Target, a bacterial DUF1802 family protein: MTQGFKELSSVCQAIASGRQSVLLRKAGLRESTAESVFQAKSFYLLPTLYHEKGSKSVTPDFSISLRVEIIRAGDLLDWSHIEKILPLTAYHPPTIREHFDSRNEHLLHFAHIRAFALSPIWQLPHTPALSGCRSWFDLPSPPAQITETAVPETSTIRQIAQLLP

Starting design, a 72-residue minibinder: YYEYIRMYYYAAKDLPKDSTAYKLIKRLYEAAKKGDDKEVKAIMKEIEAKKDEPEFQPAVFNSLINYIDYLQ

Predicted complex (target, then binder):
Amino acid sequence: MTQGFKELSSVCQAIASGRQSVLLRKAGLRESTAESVFQAKSFYLLPTLYHEKGSKSVTPDFSISLRVEIIRAGDLLDWSHIEKILPLTAYHPPTIREHFDSRNEHLLHFAHIRAFALSPIWQLPHTPALSGCRSWFDLPSPPAQITETAVPETSTIRQIAQLLP
Amino acid sequence: YYEYIRMYYYAAKDLPKDSTAYKLIKRLYEAAKKGDDKEVKAIMKEIEAKKDEPEFQPAVFNSLINYIDYLQ
Repeated sequence: MTQGFKELSSVCQAIASGRQSVLLRKAGLRESTAESVFQAKSFYLLPTLYHEKGSKSVTPDFSISLRVEIIRAGDLLDWSHIEKILPLTAYHPPTIREHFDSRNEHLLHFAHIRAFALSPIWQLPHTPALSGCRSWFDLPSPPAQITETAVPETSTIRQIAQLLP
Repeated sequence: YYEYIRMYYYAAKDLPKDSTAYKLIKRLYEAAKKGDDKEVKAIMKEIEAKKDEPEFQPAVFNSLINYIDYLQ
């Protein structure tokens, strides 16, 4: 029931500060639509490091600070549109270009989201069930004491909404 | 790296033209266009040094600063 979605810590920080309201992904070989990529409408963000620093075996516990809700999902089929969105995100543009071009399928999937800050932050111990090169993870129920506060809407969030198809 | 610097410059076109932040990203774009790698590096360091200043809080600079960090 409770779903987690792994996302770069830099993207999580941008969302928490109201600087980003979009997630970008590329469907894997078994996923063909934005709906199959963004399988849940409400989920917690599991922040990950770049793993270039985390070549060590020990991984830290997750500090879950955000729950997000998908307002809508869809596709970006034109790199010129993506170029207008990327400067409003913490994604690395060359990596996003690589994903857009992958398998000669020139598209990305997006989710326009609203975010809720958790207080206190949910400290979730790392377990083998939370390891792996995938986006989605089943989570235990969040601690009962967590409260949520909507991340404020900003002019940047409005800009992102206007640029999304 | 020129195409991505261009992307950030175009994203910043609505900033006040007399602001320090706009002038820096414009100089960055012009240096990259000329292939002046020394000036590009110097301007990138200057932008990073100013990351906490109020003019550099808009999303385009957060994104640009993340890009600069990746290049290092």

The site centers on the target's stretch from Leu86 to Pro94, with Glu83 and Arg19 also involved. The binder meets it with helices 1 and 4. All structures and outcomes here come from computation, not from experiment. Every swap is in the binder, and each mutant is made from and compared with the template, the best design so far.

## Tyr4 to Trp, Ala11 to Leu

In helix 1, Tyr4 rests on the target's Pro93 and Pro94, and Ala11 on its Pro87. Would swapping them to Trp and Leu be worthwhile?

No, predicted binding declines sharply, and the binder has no reliable placement. Both side chains grow, so crowding is plausible, but this pair cannot show which is responsible.

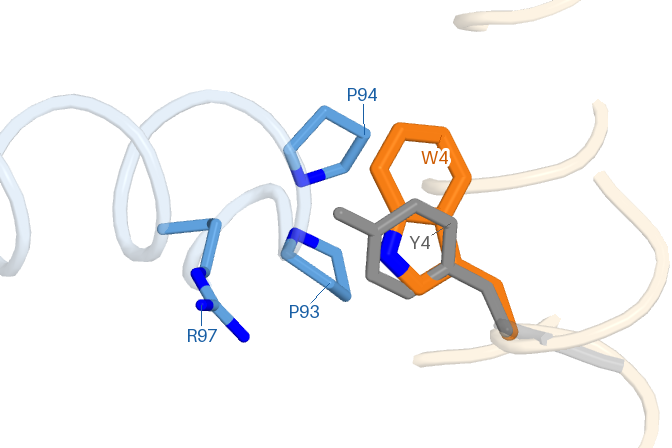
Tyr4 to Trp, overlaid on the template's pose near target Pro93, Pro94 and Arg97, with the old side chain gray, the new one orange and target residues blue. Each close-up shows one of several predicted models, with close polar atoms joined by dashes; the discussion ignores those that don't recur across predictions.

## Ala11 to Arg, Ser63 to Met

Ala11 and helix 4's Ser63 both touch target Pro87, and Ser63 hydrogen-bonds to the backbone of target Leu86 and Thr89. Is a mutant with Arg11 and Met63 a worse binder?

Yes, it is predicted to be far worse, with no dependable pose. Met lacks serine's hydroxyl, and either long side chain might fit poorly against the loop.

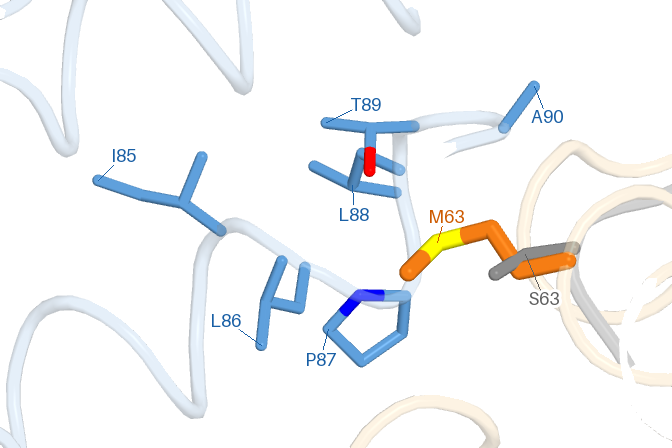
Ser63 to Met, overlaid on the template's pose beside target residues Ile85 to Ala90.

## Val60 to Ala, Tyr70 to Leu

In helix 4, Val60 only grazes target Pro87, while Tyr70 lies against target His92. Would Ala60 with Leu70 be an upgrade?

No, a large predicted downgrade, and the docking becomes uncertain. Val60 may support the binder's own packing, or Leu may suit His92 poorly; the two effects cannot be separated.

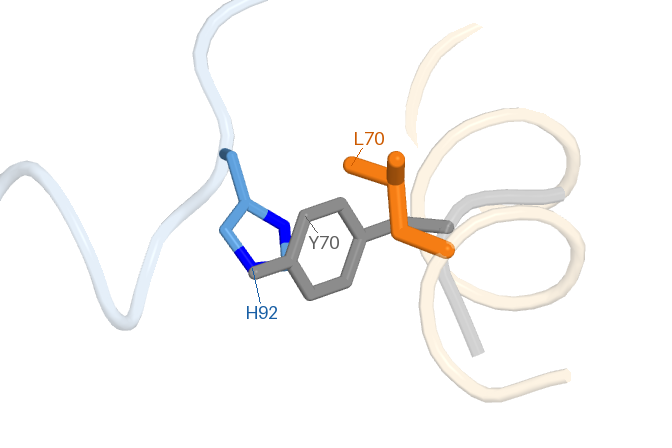
Tyr70 to Leu beside target His92.

## Tyr4 to Lys

Tyr4 covers the target's Pro93 and Pro94. Does Lys there make a stronger binder or a weaker one?

A much weaker one, by prediction, with no convincing pose. Aromatic faces pack well on proline rings, and Lys probably loses that fit while bringing positive charge near target Arg97.

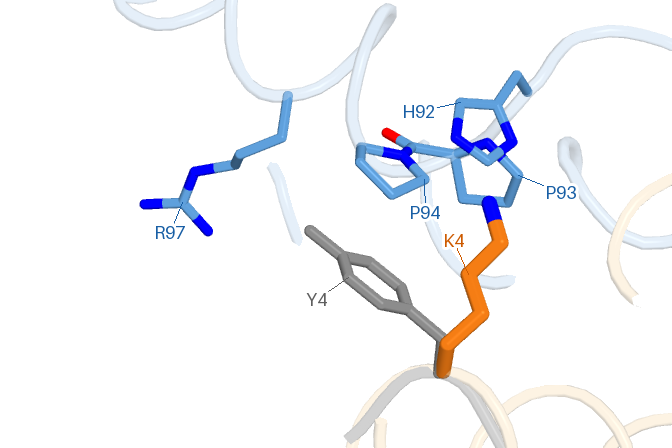
Tyr4 to Lys, overlaid on the template's pose near target His92, Pro93, Pro94 and Arg97.

## Tyr67 to His

Tyr67, in helix 4, leans on target Pro94. Would a swap to His be worth keeping?

No, computed binding falls steeply and the placement is unreliable. The smaller, more polar ring of His likely covers the proline less well.

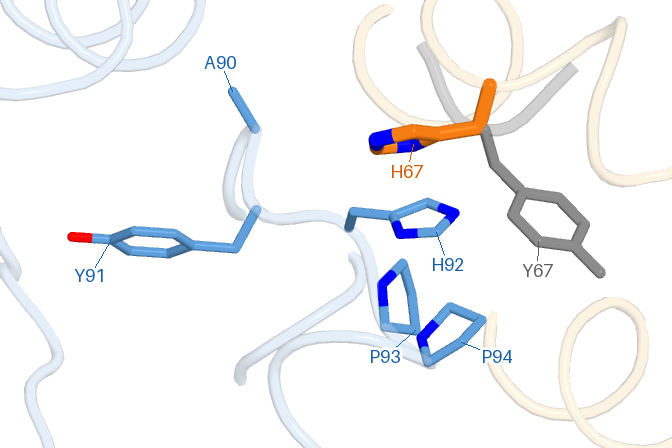
Tyr67 to His beside target residues Ala90 to Pro94.

## Lys50 to Arg, Phe61 to Ile

Neither Lys50 in helix 3 nor Phe61 in helix 4 touches the target consistently. Does a mutant with Arg50 and Ile61 bind worse?

No, it is predicted to bind better and becomes the template. Neither new residue makes a lasting target contact, and binder Ala59 leaves target Leu88, so contacts do not explain the gain. Either swap could act through the binder's own fold.

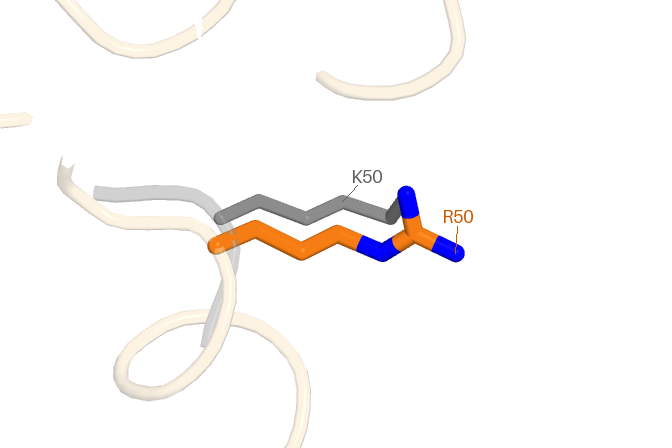
Lys50 to Arg, with no target residue close enough to draw.

## Tyr1 to Met

Tyr1, at the binder's N-terminus, has no regular contact with the target. Would Met be an upgrade?

Yes, a predicted upgrade, and Met1 joins the template. It stays off the target too. Binder Tyr67 gains target His92 and loses Pro93, while binder Tyr70 loses target Pro94, but these shifts offer no clear explanation.

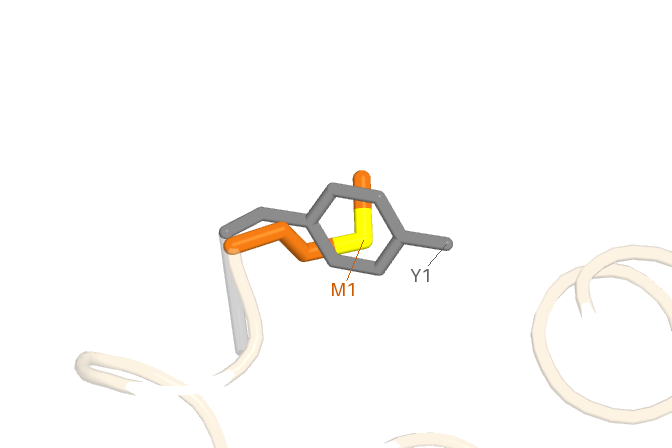
Tyr1 to Met, with no target residue within drawing range.

## Ala11 to Leu

Ala11 sits against target Pro87. With Leu as the only swap, is the mutant stronger or weaker?

Far weaker in the model, which finds no trustworthy pose. There seems to be room for little more than a methyl group here. Leu11 could therefore account for the first mutant's decline, leaving the effect of Trp4 unknown.

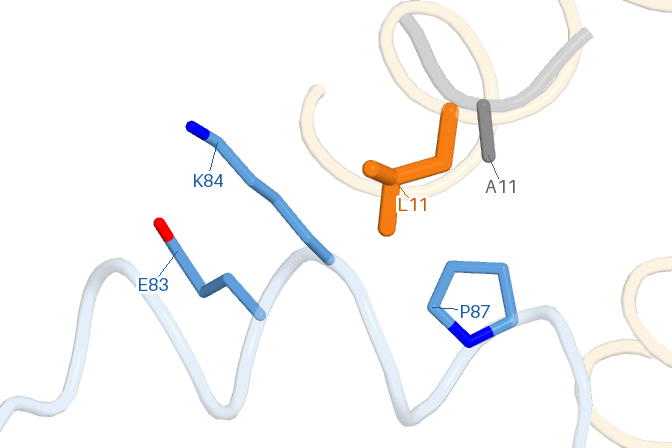
Ala11 to Leu near target Glu83, Lys84 and Pro87.

## Asn62 to Tyr

In the template, helix 4's Asn62 lies against target Arg19. Would Tyr be worth adopting?

Yes, predicted binding improves, and Tyr62 is carried forward. It packs against the target's Ala14 and Arg19 and hydrogen-bonds to its Gln13 and Ser10 backbone. Arg19 also gains hydrogen bonds from binder Gln57 and packing from binder Ala59. The broad ring probably fills out this patch, since aromatic faces pair well with arginine.

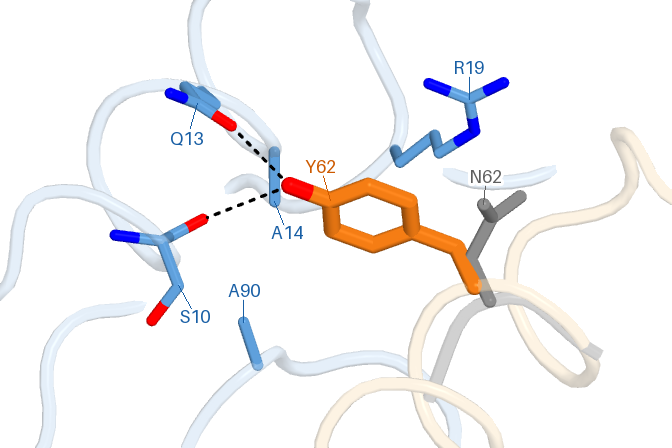
Asn62 to Tyr among target Ser10, Gln13, Ala14, Arg19 and Ala90.

## Gln57 to Asn, Tyr62 to Ala

Gln57, in the loop before helix 4, bonds to target Arg19 through both backbone and side chain. Tyr62 spans the target's Ser10, Gln13, Ala14 and Arg19. Is a mutant with Asn57 and Ala62 worse?

Yes, predicted binding is much worse. Asn57 makes no stable contact, Ala62 retains only Arg19, and binder Ser63 loses its bond to target Leu86. Shortening both side chains likely dismantles the patch, though each one's share is unknown.

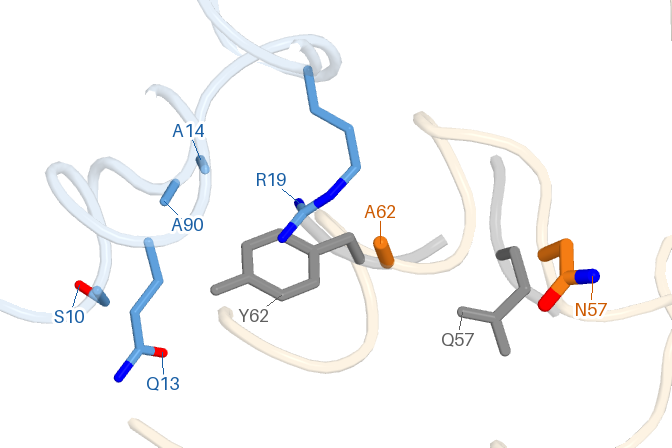
Tyr62 to Ala and Gln57 to Asn near target Ser10, Gln13, Ala14, Arg19 and Ala90.

## Tyr62 to Arg

Tyr62 packs against the target's Ala14 and Arg19 and bonds to its Ser10 and Gln13. Would Arg be an upgrade?

No, a predicted downgrade. Arg62 touches only target Arg19, placing two positive charges close together, and binder Gln57 loses its bonds to that residue. Repulsion probably adds to the cost of losing the ring.

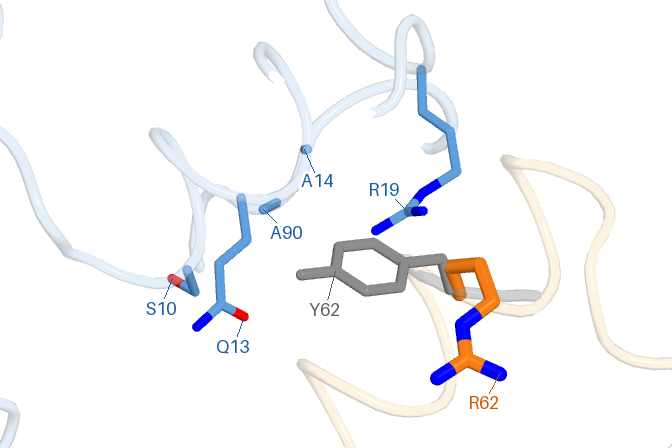
Tyr62 to Arg near target Ser10, Gln13, Ala14, Arg19 and Ala90.

## Tyr70 to Ile

Tyr70 rests on target His92. Does Ile make the binder stronger or weaker?

Neither; predicted binding is equivalent, and the template keeps Tyr70. Ile still contacts His92, so a ring seems unnecessary here. Binder Tyr62 loses both hydrogen bonds and binder Ser63 its bond to target Leu86, at no evident cost. Leu70 remains untested on its own.

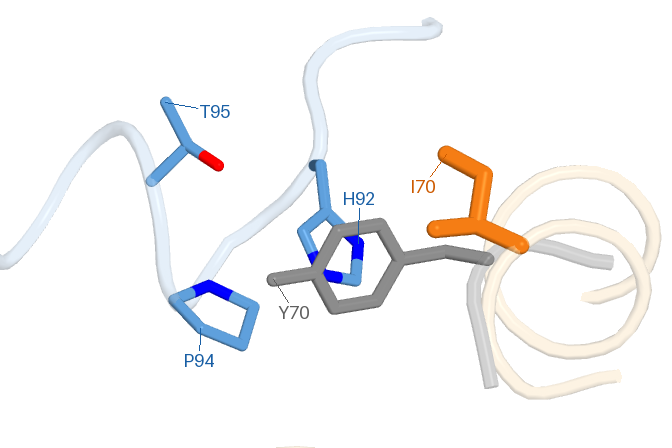
Tyr70 to Ile near target His92, Pro94 and Thr95.

## Tyr62 to Leu

Tyr62 reaches from the target's Arg19 across to its Ser10, Gln13 and Ala14. Would Leu be worth keeping instead?

No, modelled binding declines. Leu62 contacts only target Arg19, which loses both Gln57 and Ala59 of the binder. Hydrophobicity alone appears insufficient, perhaps because Leu is neither long nor flat enough.

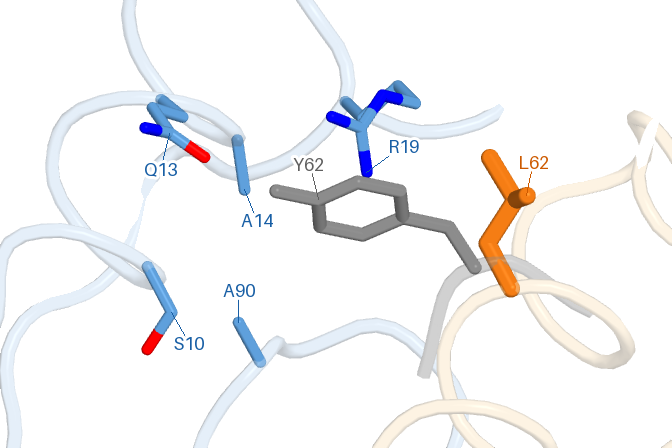
Tyr62 to Leu near target Ser10, Gln13, Ala14, Arg19 and Ala90.

## Tyr4 to Arg, Ser63 to Gly

Tyr4 lies on target Pro93 and Pro94. Ser63 nestles against target Pro87 and, in this template, bonds to the backbone of target Leu86, Pro87 and Thr89. Is a mutant with Arg4 and Gly63 worse?

Yes, far worse by prediction, without a credible pose. Arg4 echoes the earlier Lys swap, while Gly removes a hydroxyl and can loosen a helix. Either could be responsible.

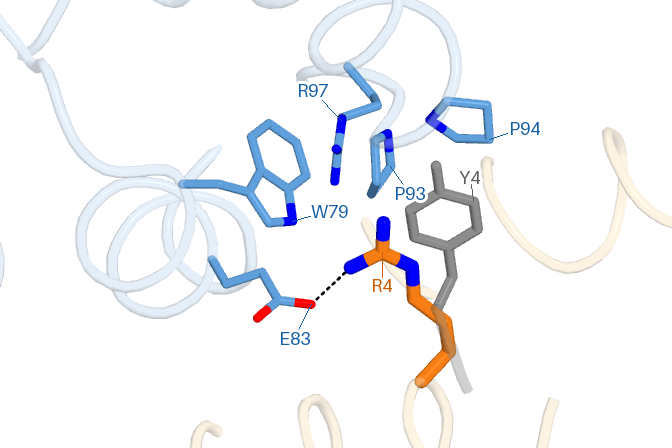
Tyr4 to Arg near target Trp79, Glu83, Pro93, Pro94 and Arg97.

## Met7 to Gly

Met7, in helix 1, touches the target's Glu83, Leu86, Pro87 and Pro93. Would Gly be an upgrade?

No, more of a wash in predicted binding, so Met7 stays. Gly7 just brushes target Pro87, and binder Ser63 loses its packing there and its bond to target Leu86. The contacts do not explain this tolerance: a well-connected residue can still be dispensable.

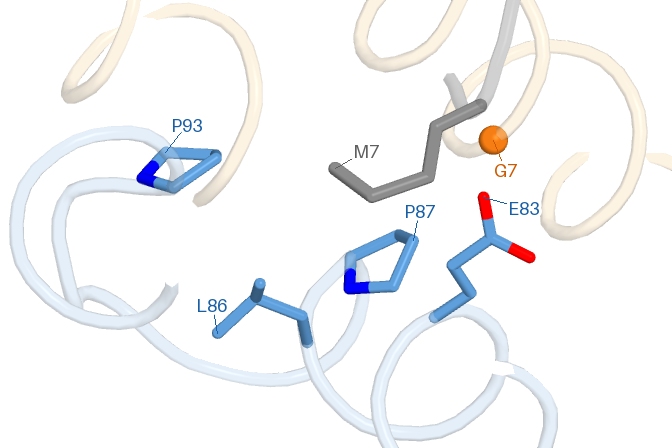
Met7 to Gly near target Glu83, Leu86, Pro87 and Pro93.

## Tyr67 to Asn

In the current template, Tyr67 covers target Pro93 and Pro94. Does Asn give a stronger binder or a weaker one?

A much weaker one is predicted. Asn67 leaves the prolines, touching target His92 and bonding to the backbone of target Tyr91. Binder Asp14 and Asn66 gain bonds to target Gln159 and Ala90, respectively, while binder Ser63 loses its bond to target Leu86. As with His67, the likely problem is lost proline coverage, which new polar contacts do not offset.

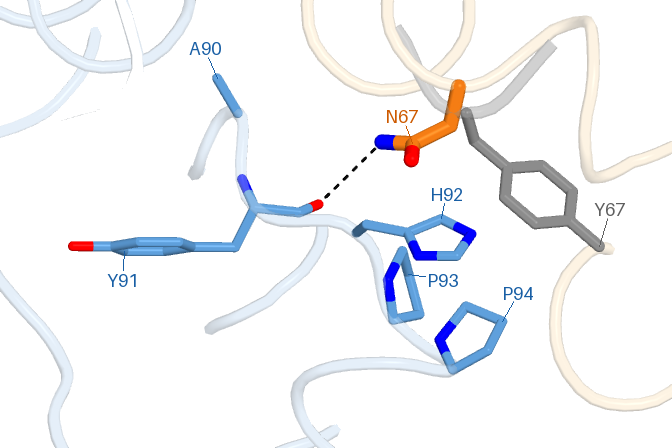
Tyr67 to Asn beside target residues Ala90 to Pro94.

## Tyr62 to Phe

Tyr62 combines packing on the target's Ala14 and Arg19 with hydrogen bonds to its Ser10 and Gln13. Would Phe be worth adopting?

Not especially; predicted binding barely changes, and Tyr62 remains. Phe loses the hydrogen bonds but packs against target Gln13, Ala14 and Arg19. Given the declines with Leu and Arg, the ring appears to matter more than the hydroxyl.

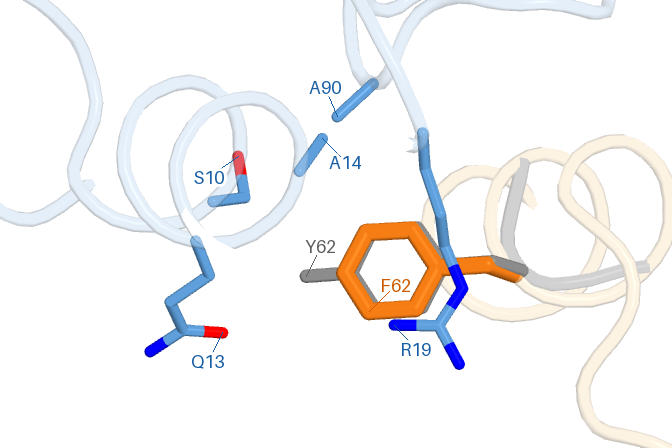
Tyr62 to Phe among target Ser10, Gln13, Ala14, Arg19 and Ala90.

## Gln57 to Tyr

Gln57 holds target Arg19 with backbone and side-chain hydrogen bonds. Is the Tyr57 mutant a worse binder?

No, the two are predicted to be comparable, and Gln57 stays. Tyr keeps the backbone bond and packs against Arg19, which may make up for the lost side-chain bond.

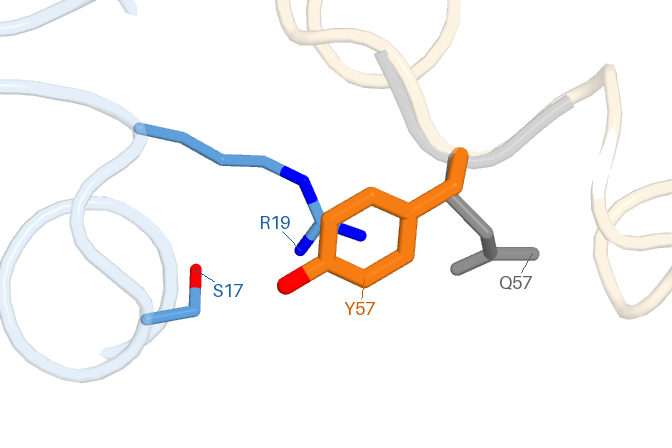
Gln57 to Tyr near target Ser17 and Arg19.

## Gln57 to Ile, Ala59 to Ile

Gln57 bonds to target Arg19, and Ala59, in helix 4, touches the target's Arg19 and Thr156. Would Ile at both positions be an upgrade?

No, a large predicted downgrade. The binder shifts, neither Ile holds a target contact, and binder Ser63 loses its bond to target Pro87. Branched side chains may fit badly around Arg19, though neither swap is isolated.

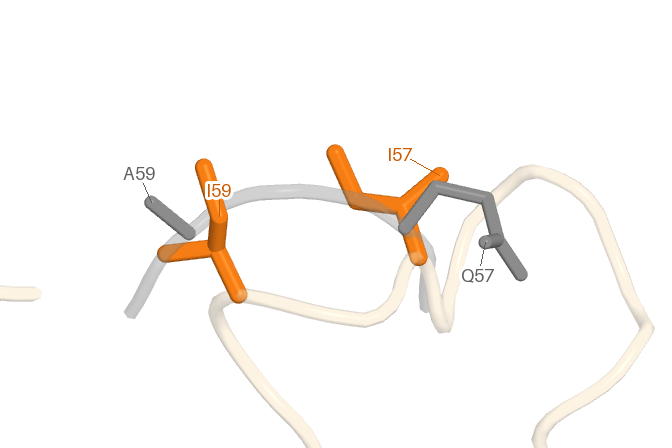
Ala59 to Ile and Gln57 to Ile, with the template overlaid on the new pose and no target residue close enough to draw.

## The final design and its target

The best design overall carries Tyr1 to Met, Lys50 to Arg, Phe61 to Ile and Asn62 to Tyr. It is predicted to bind far better than the start, with a confidently modelled interface.

Final sequence: MYEYIRMYYYAAKDLPKDSTAYKLIKRLYEAAKKGDDKEVKAIMKEIEARKDEPEFQPAVIYSLINYIDYLQ

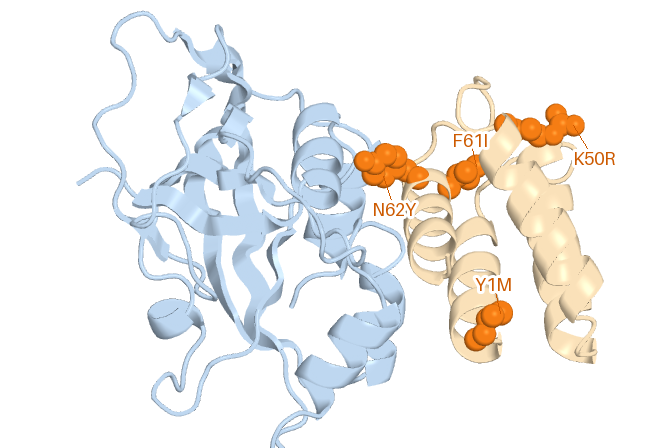
The whole final complex, with the target pale blue, the binder pale orange and side chains that differ from the start as orange spheres.

The predictions favor Tyr at binder positions 4 and 67, covering the target's Pro93 and Pro94. Around target Pro87, they favor a small Ala11 alongside Tyr8 and Ser63. Ser63 bonds to the loop's backbone, although it is only ever swapped as part of a pair.

At target Arg19, the predictions favor an aromatic ring at binder position 62, either Tyr or Phe, with Gln or Tyr at 57 and Ala retained at 59. Binder position 70 accepts Ile and position 7 even Gly. Met1 and the Arg50 and Ile61 pair help predicted binding for reasons the contacts do not reveal.

The swaps to avoid, by these predictions, are Lys at 4, Leu at 11, His or Asn at 67, and Leu or Arg at 62. Together they suggest a target that wants aromatic rings on its proline pair and Arg19, little bulk against Pro87, and no positive charge beside its arginines.